User: The target is a bacterial ABM domain-containing protein.

Target sequence: MFARVITVHAQPGKIDEAATVYRDSIIPAAKNQKGFKDAMLLTDPVTGKGISVTLWETEADQKASEASGYVSQQLAKIVPLLAGPPVRESFVVSAKG

Starting nanobody binder: QVQLVESGGGLVQAGGSLRLSCAASESISSFEYMGWFRQAPGPEREFVATIDIRDGLRYYRNSVKGRFTISRDNAKNTVYLQMNNMKPEDTAVYYCAARRPGSPPTRNLFDYWGQGTQVTVSS

Backbone model:
């Protein structure tokens, strides 16, 4: 199982709006992607830092979602709310509880 | 030490164009992201445009989208910012920035910064 981690920093006062977009638009779109397993958004309302974690069945499924333009389409929904660019990283899920 | 050197700043009339260059002291393929930030008097430094070096995906601040284009030349270890249809609100010091793989996530997200180049847009 594989994870895509996207770190963002929202503009002052915009982190709650970004979280609403994540819940109402990004998560539903993710559920339609092949191999999608789960998603969570972690936020720090003091700093405006956000961390999106999405879980994928296989590395191939994760990579296909990137190559298809799906990730770019979802990020376009929140980039207007950000103070800086999203930073994308990939991980193997070595343990999960 | 990574060094980033900006050039191409100056004075331009509203509606005009400038092209900024950022030369890196090493191969830009060693970075995850490169980009441009700007700082006007008073406000915090704001991102303008970034490029993910790994796949070429580009991100723009809304106020510059459609007017500014970030690009790269891997052979020259250089990132460019083409600024068209410039407005007085684009007046700022412009900074080049870069991020390595594995850097800790921080509020600024970027590890290396140039010294900045002044861009002034007159009406």
């Amino acid at each position: 199982m594989f994870a895509r981690v996207i770190t963002v920093h929202a503009q002052p006062g915009k982190i709650d709006e970004a979280a609403t977009v994540y819940r109402d638009s990004i998560i539903p779109a993710a559920k339609n992607q092949k191999g999608f397993k789960d998603a969570m958004l972690l936020t720090d309302p003091v700093t405006g830092k956000g961390i999106s974690v999405t879980l994928w069945e296989t590395e191939a499924d994760q990579k296909a979602s990137e190559a298809s333009g799906y990730v770019s389409q979802q990020l376009a929904k929140i980039v207007p709310l950000l103070a800086g660019p999203p930073v994308r990283e990939s991980f193997v899920v070595s343990a999960k509880g | 030490q990574v060094q980033l050197v900006e050039s191409g700043g100056g004075l331009v009339q509203a509606g005009g164009s400038l092209r900024l260059s950022c030369a890196a002291s090493e191969s830009i393929s060693s970075f995850e992201y490169m980009g441009w930030f700007r700082q006007a008097p008073g406000p915090e430094r704001e991102f303008v445009a970034t490029i993910d070096i790994r796949d070429g995906l580009r991100y723009y601040r809304n106020s510059v989208k459609g007017r500014f284009t970030i690009s790269r030349d891997n052979a020259k270890n250089t990132v460019y910012l083409q600024m068209n249809n410039m407005k007085p609100e684009d007046t700022a010091v412009y900074y080049c920035a870069a991020r390595r793989p594995g850097s800790p996530p921080t509020r600024n997200l970027f590890d290396y910064w140039g010294q900045g180049t002044q861009v002034t847009v007159s009406s």

Reply: Every structure and change in binding discussed here is computed, not measured.

User: Numbering sequentially along each chain, binder Asp52 in CDR2 forms a salt bridge with target Arg88. Is the aspartate 52 to tryptophan variant a weaker or stronger partner?

Reply: Weaker, the prediction says, so the starting design remains the current lead. No reliable pose emerges, perhaps because a bulky, neutral ring cannot replace the charge pairing.

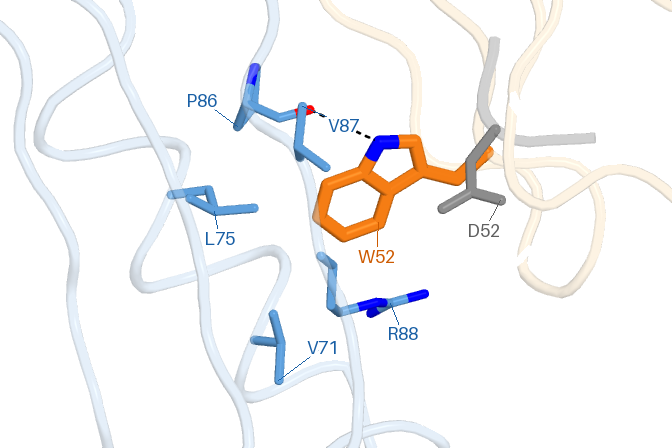
Aspartate 52 to tryptophan, with the old side chain gray, the new one orange and target residues, including Leu75 and Arg88, blue. These views use one predicted model apiece and draw its polar contacts as dashes; the discussion ignores those that don't recur across predictions.

User: How does a smaller replacement at that salt bridge, aspartate 52 to threonine, alter recognition of the target?

Reply: Predicted recognition worsens sharply, and the binder's placement is uncertain. Threonine adds little bulk, which points to the lost charge as a cause.

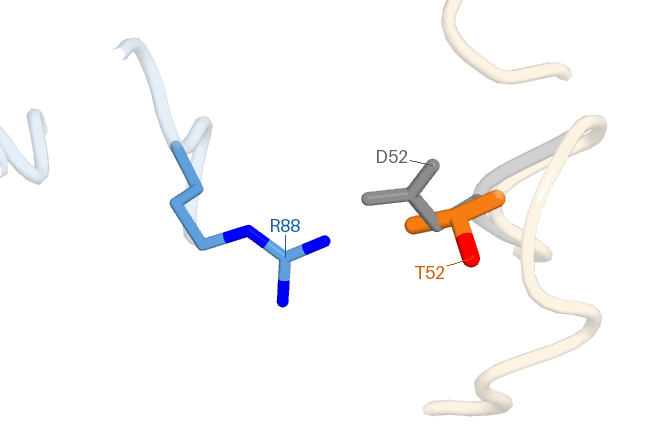
Aspartate 52 to threonine, overlaid on the earlier pose beside target Arg88.

User: Binder Leu57 grazes target Ser72 and Arg88, Arg99 rests against target Val87, and Thr106 brushes target His9. Does combining leucine 57 to tryptophan, arginine 99 to methionine and threonine 106 to valine make the association less stable?

Reply: No, modelled association becomes more stable, and this becomes the current lead. In a shifted pose, Trp57 lies against target Leu75 and Arg88, Met99 keeps the Val87 contact, and Val106 just reaches target Lys49. Binder Glu32 and Phe47 gain packing with target Glu89 and Val79, respectively, while binder Arg54 loses its hydrogen bond to the Arg88 backbone and binder Asn62 leaves target Pro80. Tryptophan's broad ring may bury more surface, but no edit can be credited alone.

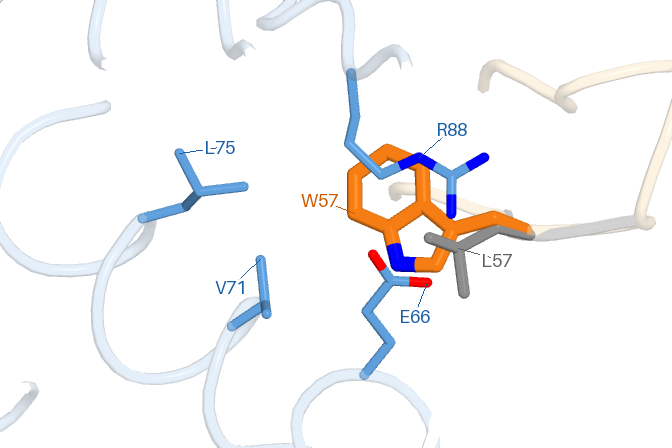
Leucine 57 to tryptophan in the new pose, near target Glu66, Val71, Leu75 and Arg88.

User: Alongside Trp57 on target Leu75 and Arg88, binder Tyr59 covers target Ser72, Leu75, Val79 and Pro86; binder Pro104 has no steady contact. Do tryptophan 57 to aspartate, tyrosine 59 to valine and proline 104 to aspartate together give a weaker or stronger partner?

Reply: Much weaker, by prediction, with no dependable pose. Removing two rings from a largely nonpolar patch is a plausible cause, though the three effects cannot be separated.

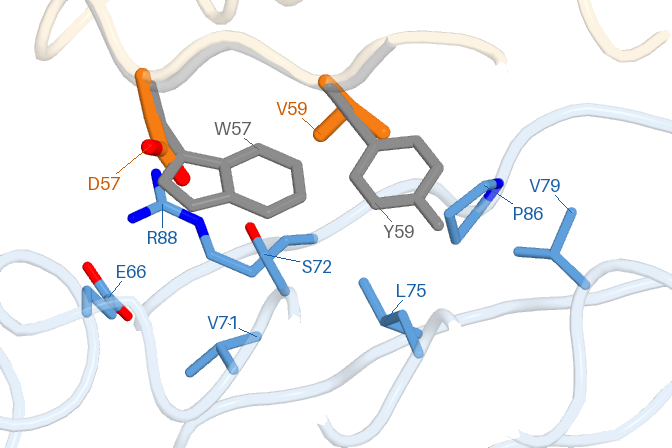
Tyrosine 59 to valine and tryptophan 57 to aspartate, overlaid on the earlier pose near target Leu75, Val79 and Arg88.

User: On that same patch, how does tyrosine 59 to glycine alone alter recognition?

Reply: Computed recognition worsens greatly, leaving the pose unresolved. The ring probably matters because it spans the target's helix and its loop at Pro86, which glycine cannot do.

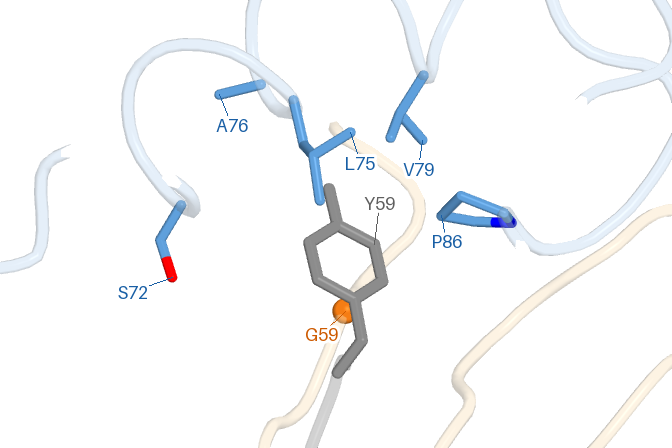
Tyrosine 59 to glycine, with target Ser72, Leu75, Val79 and Pro86.

User: Binder Tyr33 in CDR1 sits against target Val87 and Arg88 and hydrogen-bonds to the Arg88 backbone. Does tyrosine 33 to asparagine make the association less stable?

Reply: Yes, it is predicted to be far less stable, with no trustworthy pose. Asparagine can form hydrogen bonds but is probably too short to reach this target strand.

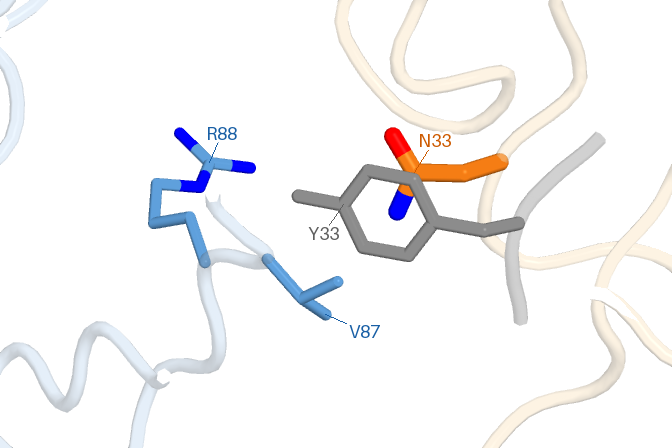
Tyrosine 33 to asparagine beside target Val87 and Arg88.

User: At the same strand contact, is the tyrosine 33 to glutamate variant a weaker or stronger partner?

Reply: Far weaker, it appears from the prediction, and its placement is unclear. Glutamate lacks both the ring and the hydroxyl donor, so it likely sacrifices packing and hydrogen bonding together.

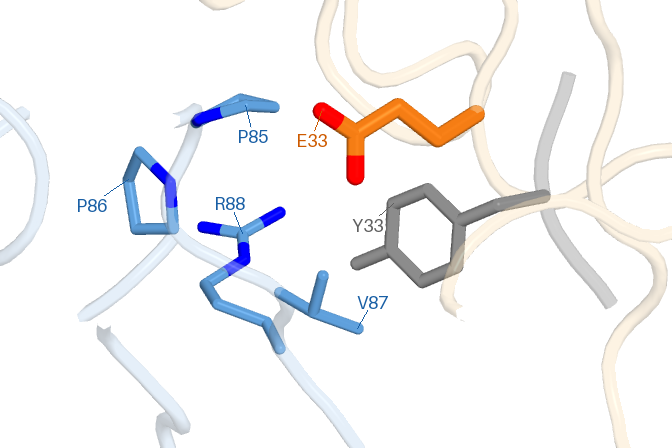
Tyrosine 33 to glutamate, with target Pro85 through Arg88.

User: Binder Pro105 in CDR3 makes a backbone hydrogen bond with target Lys49. How does proline 105 to glutamine alter recognition?

Reply: Predicted recognition is essentially unchanged, so the current lead stays. Gln105 only skims target His9 and Lys49, suggesting that neither proline nor that bond is essential.

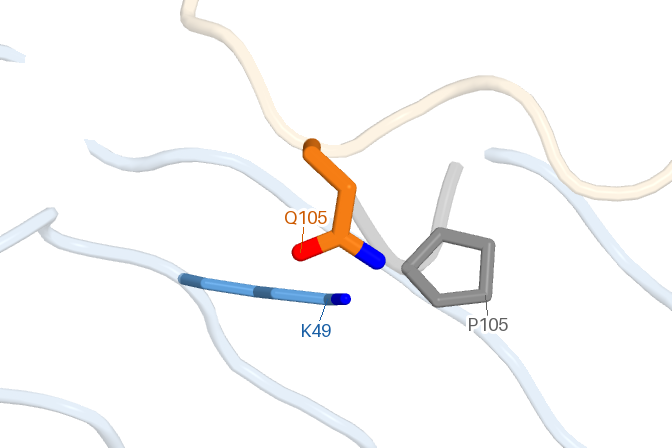
Proline 105 to glutamine in the new pose, beside target Lys49.

User: Does proline 105 to leucine, at that same Lys49 contact, make the association less stable?

Reply: No, computed stability rises, and Leu105 joins the current lead. The backbone bond persists, binder Pro104 now meets target Val5, and binder Arg107 gains a salt bridge with target Glu89. Leucine may help indirectly, by letting the loop settle differently.

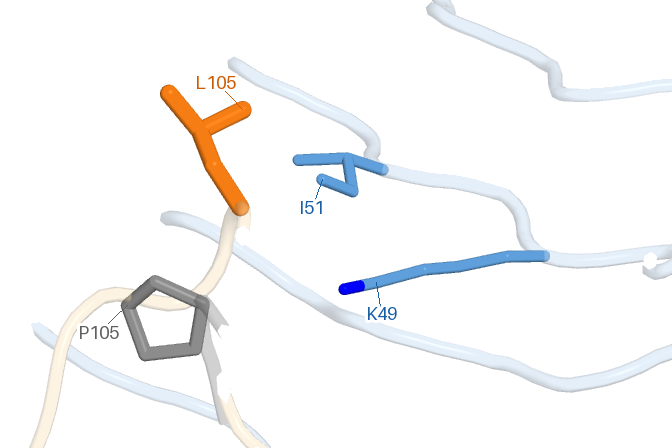
Proline 105 to leucine, with target Lys49 and Ile51.

User: Binder Glu32 lies against the target's like-charged Glu89, Asp52 pairs with target Arg88, and Phe110 contacts target Pro85. Do glutamate 32 to aspartate, aspartate 52 to serine and phenylalanine 110 to leucine give a weaker or stronger partner?

Reply: A much weaker one is predicted, without a credible pose. Losing Asp52 could be enough, judging by its single edits, but the others may contribute.

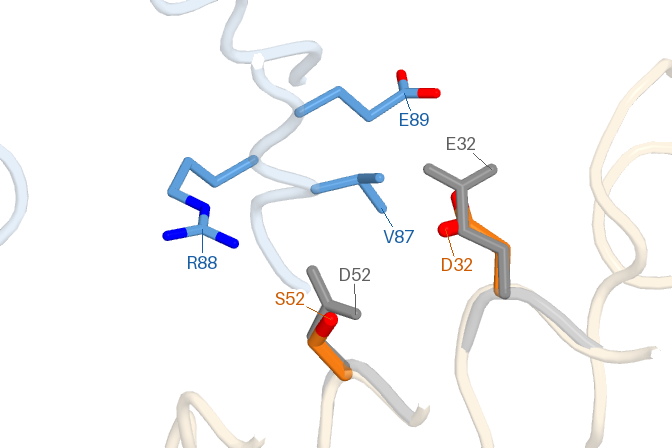
Glutamate 32 to aspartate and aspartate 52 to serine, overlaid on the earlier pose near target Val87, Arg88 and Glu89.

User: Binder Tyr33 lies on the target strand, where binder Asp55 and Arg107 form salt bridges with Arg88 and Glu89, respectively. How do tyrosine 33 to histidine, aspartate 55 to glutamate and arginine 107 to leucine alter recognition?

Reply: Modelled recognition worsens markedly, and no contacts can be assigned. A smaller ring, a longer acid and a lost positive charge could each disturb the fit along that strand.

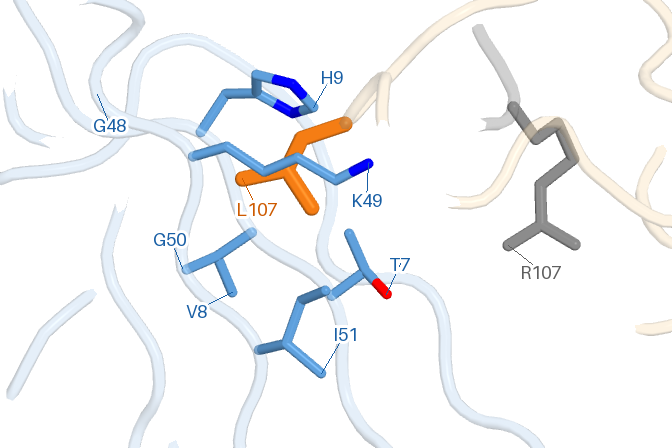
Arginine 107 to leucine, overlaid on the earlier pose near target Thr7, His9, Lys49 and Ile51.

User: Binder Asp55 pairs with target Arg88, Leu105 has its backbone bond with target Lys49, and Leu109 leans on target His9 and Val87. Do aspartate 55 to asparagine, leucine 105 to phenylalanine and leucine 109 to serine make the association less stable?

Reply: Yes, predicted stability falls steeply, and the pose is in doubt. Neutralising a partner of Arg88 may be responsible, though this variant does not isolate it.

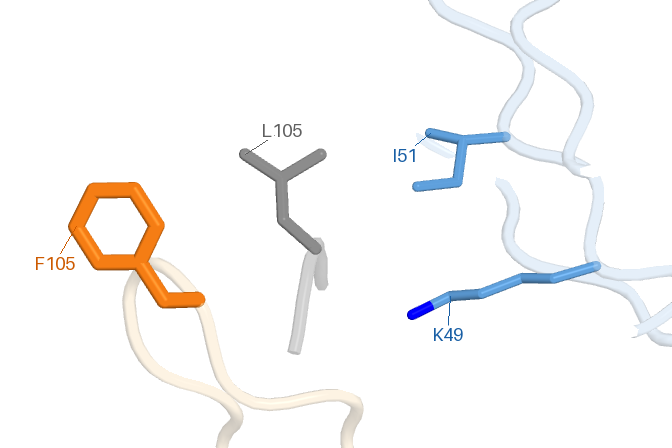
Leucine 105 to phenylalanine, overlaid on the earlier pose beside target Lys49 and Ile51.

User: Binder Asp52 still pairs with target Arg88 in the current lead. Does aspartate 52 to threonine give a weaker or stronger partner in this setting?

Reply: Again far weaker in the prediction, with no settled pose. The contacts gained elsewhere apparently cannot compensate for this salt bridge.

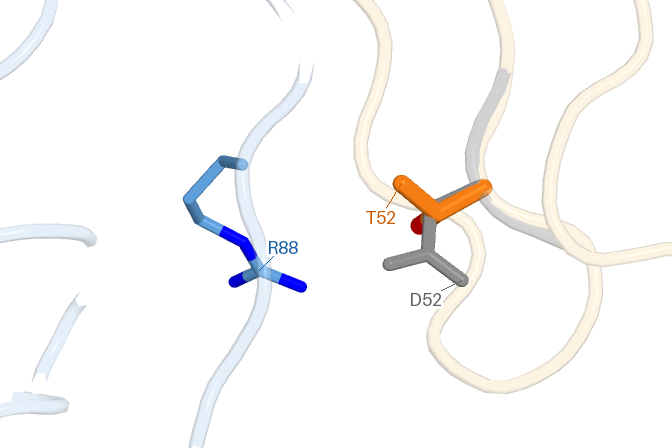
Aspartate 52 to threonine, placed on the current lead's pose beside target Arg88.

User: How does leucine 105 to tyrosine, at the backbone bond with target Lys49, alter recognition?

Reply: Recognition is expected to worsen. Tyr105 makes no lasting contact, binder Pro104 loses target Val5, and binder Leu109 loses target His9. The larger ring may not suit the loop arrangement that leucine allows.

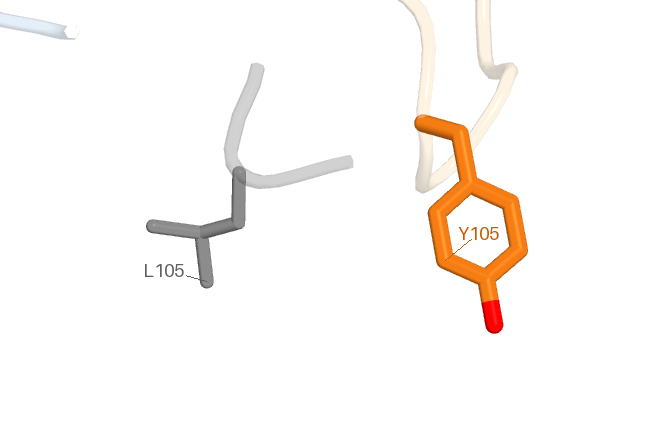
Leucine 105 to tyrosine in the new pose, with no target residue near enough to draw.

User: Binder Leu109 in CDR3 rests on target His9 and Val87. Does leucine 109 to glycine make the association less stable?

Reply: No, predicted association becomes more stable, and Gly109 enters the current lead. It has no steady target contact, while binder Tyr59 gains packing against target Ser72. These contacts do not readily explain the gain; glycine might relieve crowding or loop strain.

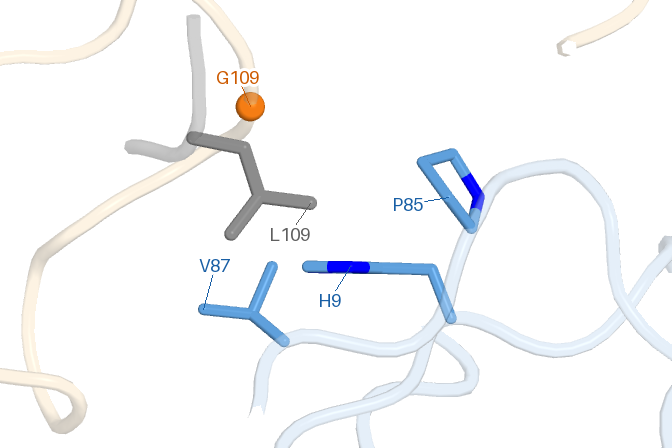
Leucine 109 to glycine, with target His9, Pro85 and Val87.

User: Binder Tyr33 and Asp52 engage target Arg88, and binder Tyr59 covers the target's Leu75 patch. Do tyrosine 33 to arginine, aspartate 52 to glutamate and tyrosine 59 to glutamine give a weaker or stronger partner?

Reply: Much weaker, as computed, with no reliable placement. Two aromatic contacts are probably lost at once, so this cannot show whether glutamate alone would serve at 52.

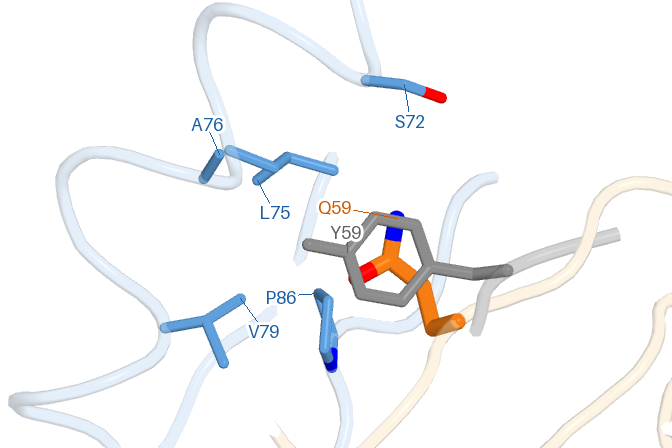
Tyrosine 59 to glutamine, with target Ser72, Leu75, Val79 and Pro86.

User: How does aspartate 52 to tyrosine, at the salt bridge with target Arg88, alter recognition?

Reply: Predicted recognition worsens severely, and no clear pose results. As with tryptophan, a ring seems a poor substitute for the negative charge.

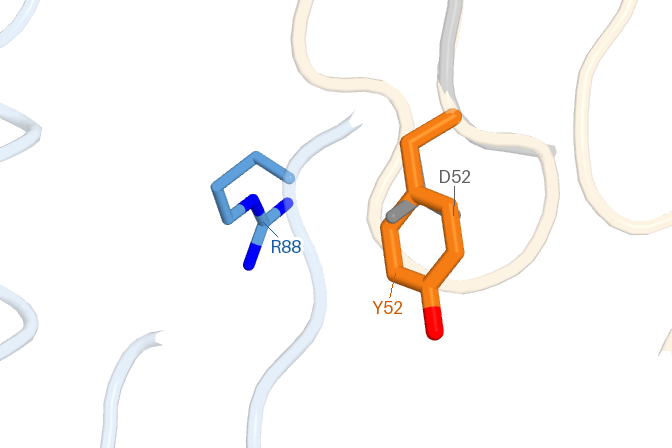
Aspartate 52 to tyrosine, overlaid on the earlier pose beside target Arg88.

User: Binder Phe110 now only grazes target Pro85. Does phenylalanine 110 to threonine make the association less stable?

Reply: Yes, far less stable in the prediction, with the pose undetermined. So light a contact does not explain the loss; the ring may instead support the shape of CDR3.

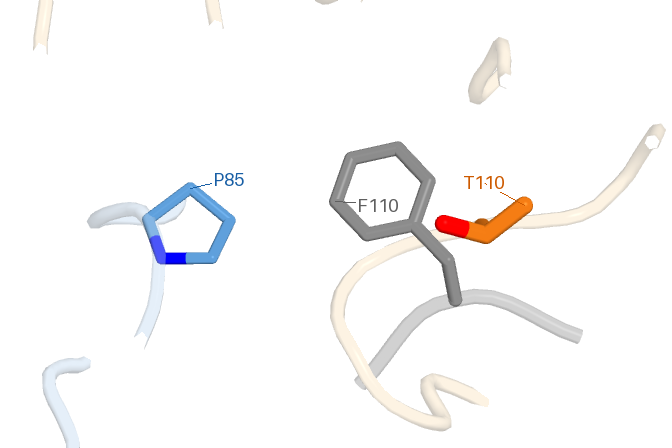
Phenylalanine 110 to threonine beside target Pro85.

User: Which design comes out best overall?

Reply: The current lead, carrying Trp57, Met99, Leu105, Val106 and Gly109. It is predicted to bind far better than the start, with moderate confidence in its interface.

Its sequence: QVQLVESGGGLVQAGGSLRLSCAASESISSFEYMGWFRQAPGPEREFVATIDIRDGWRYYRNSVKGRFTISRDNAKNTVYLQMNNMKPEDTAVYYCAAMRPGSPLVRNGFDYWGQGTQVTVSS

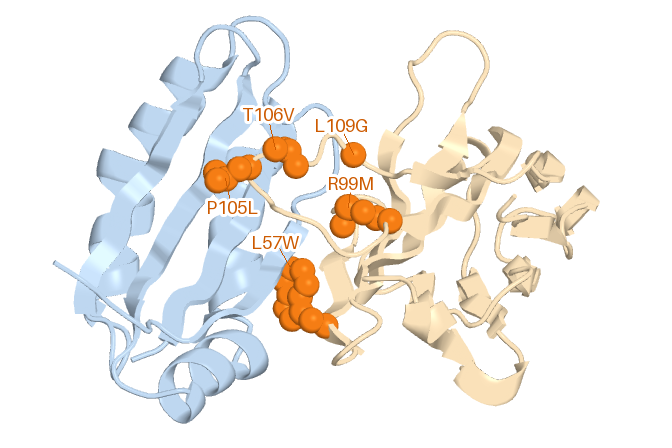
The final complex, with the target pale blue, the binder pale orange and side chains that differ from the start as orange spheres.

User: What does this target want from a binder?

Reply: The predictions favor surrounding target Arg88 with binder aspartates at 52 and 55 for its charge, tyrosine at 33 for its backbone, and tryptophan at 57 for packing. Binder Tyr59 covers the neighboring nonpolar patch, while Phe37, Phe47 and Thr50 meet target Pro85. Single edits support Asp52, Tyr33 and Tyr59; the case for the others rests on combined edits or modelled contacts.

In CDR3, they favor leucine at 105, glycine at 109 and phenylalanine at 110, in a loop that sets Met99 on target Val87, makes backbone bonds with target Lys49 and pairs Arg107 with target Glu89. They argue against neutral residues at 52, removing the rings at 33, 59 or 110, and bulky tyrosine at 105.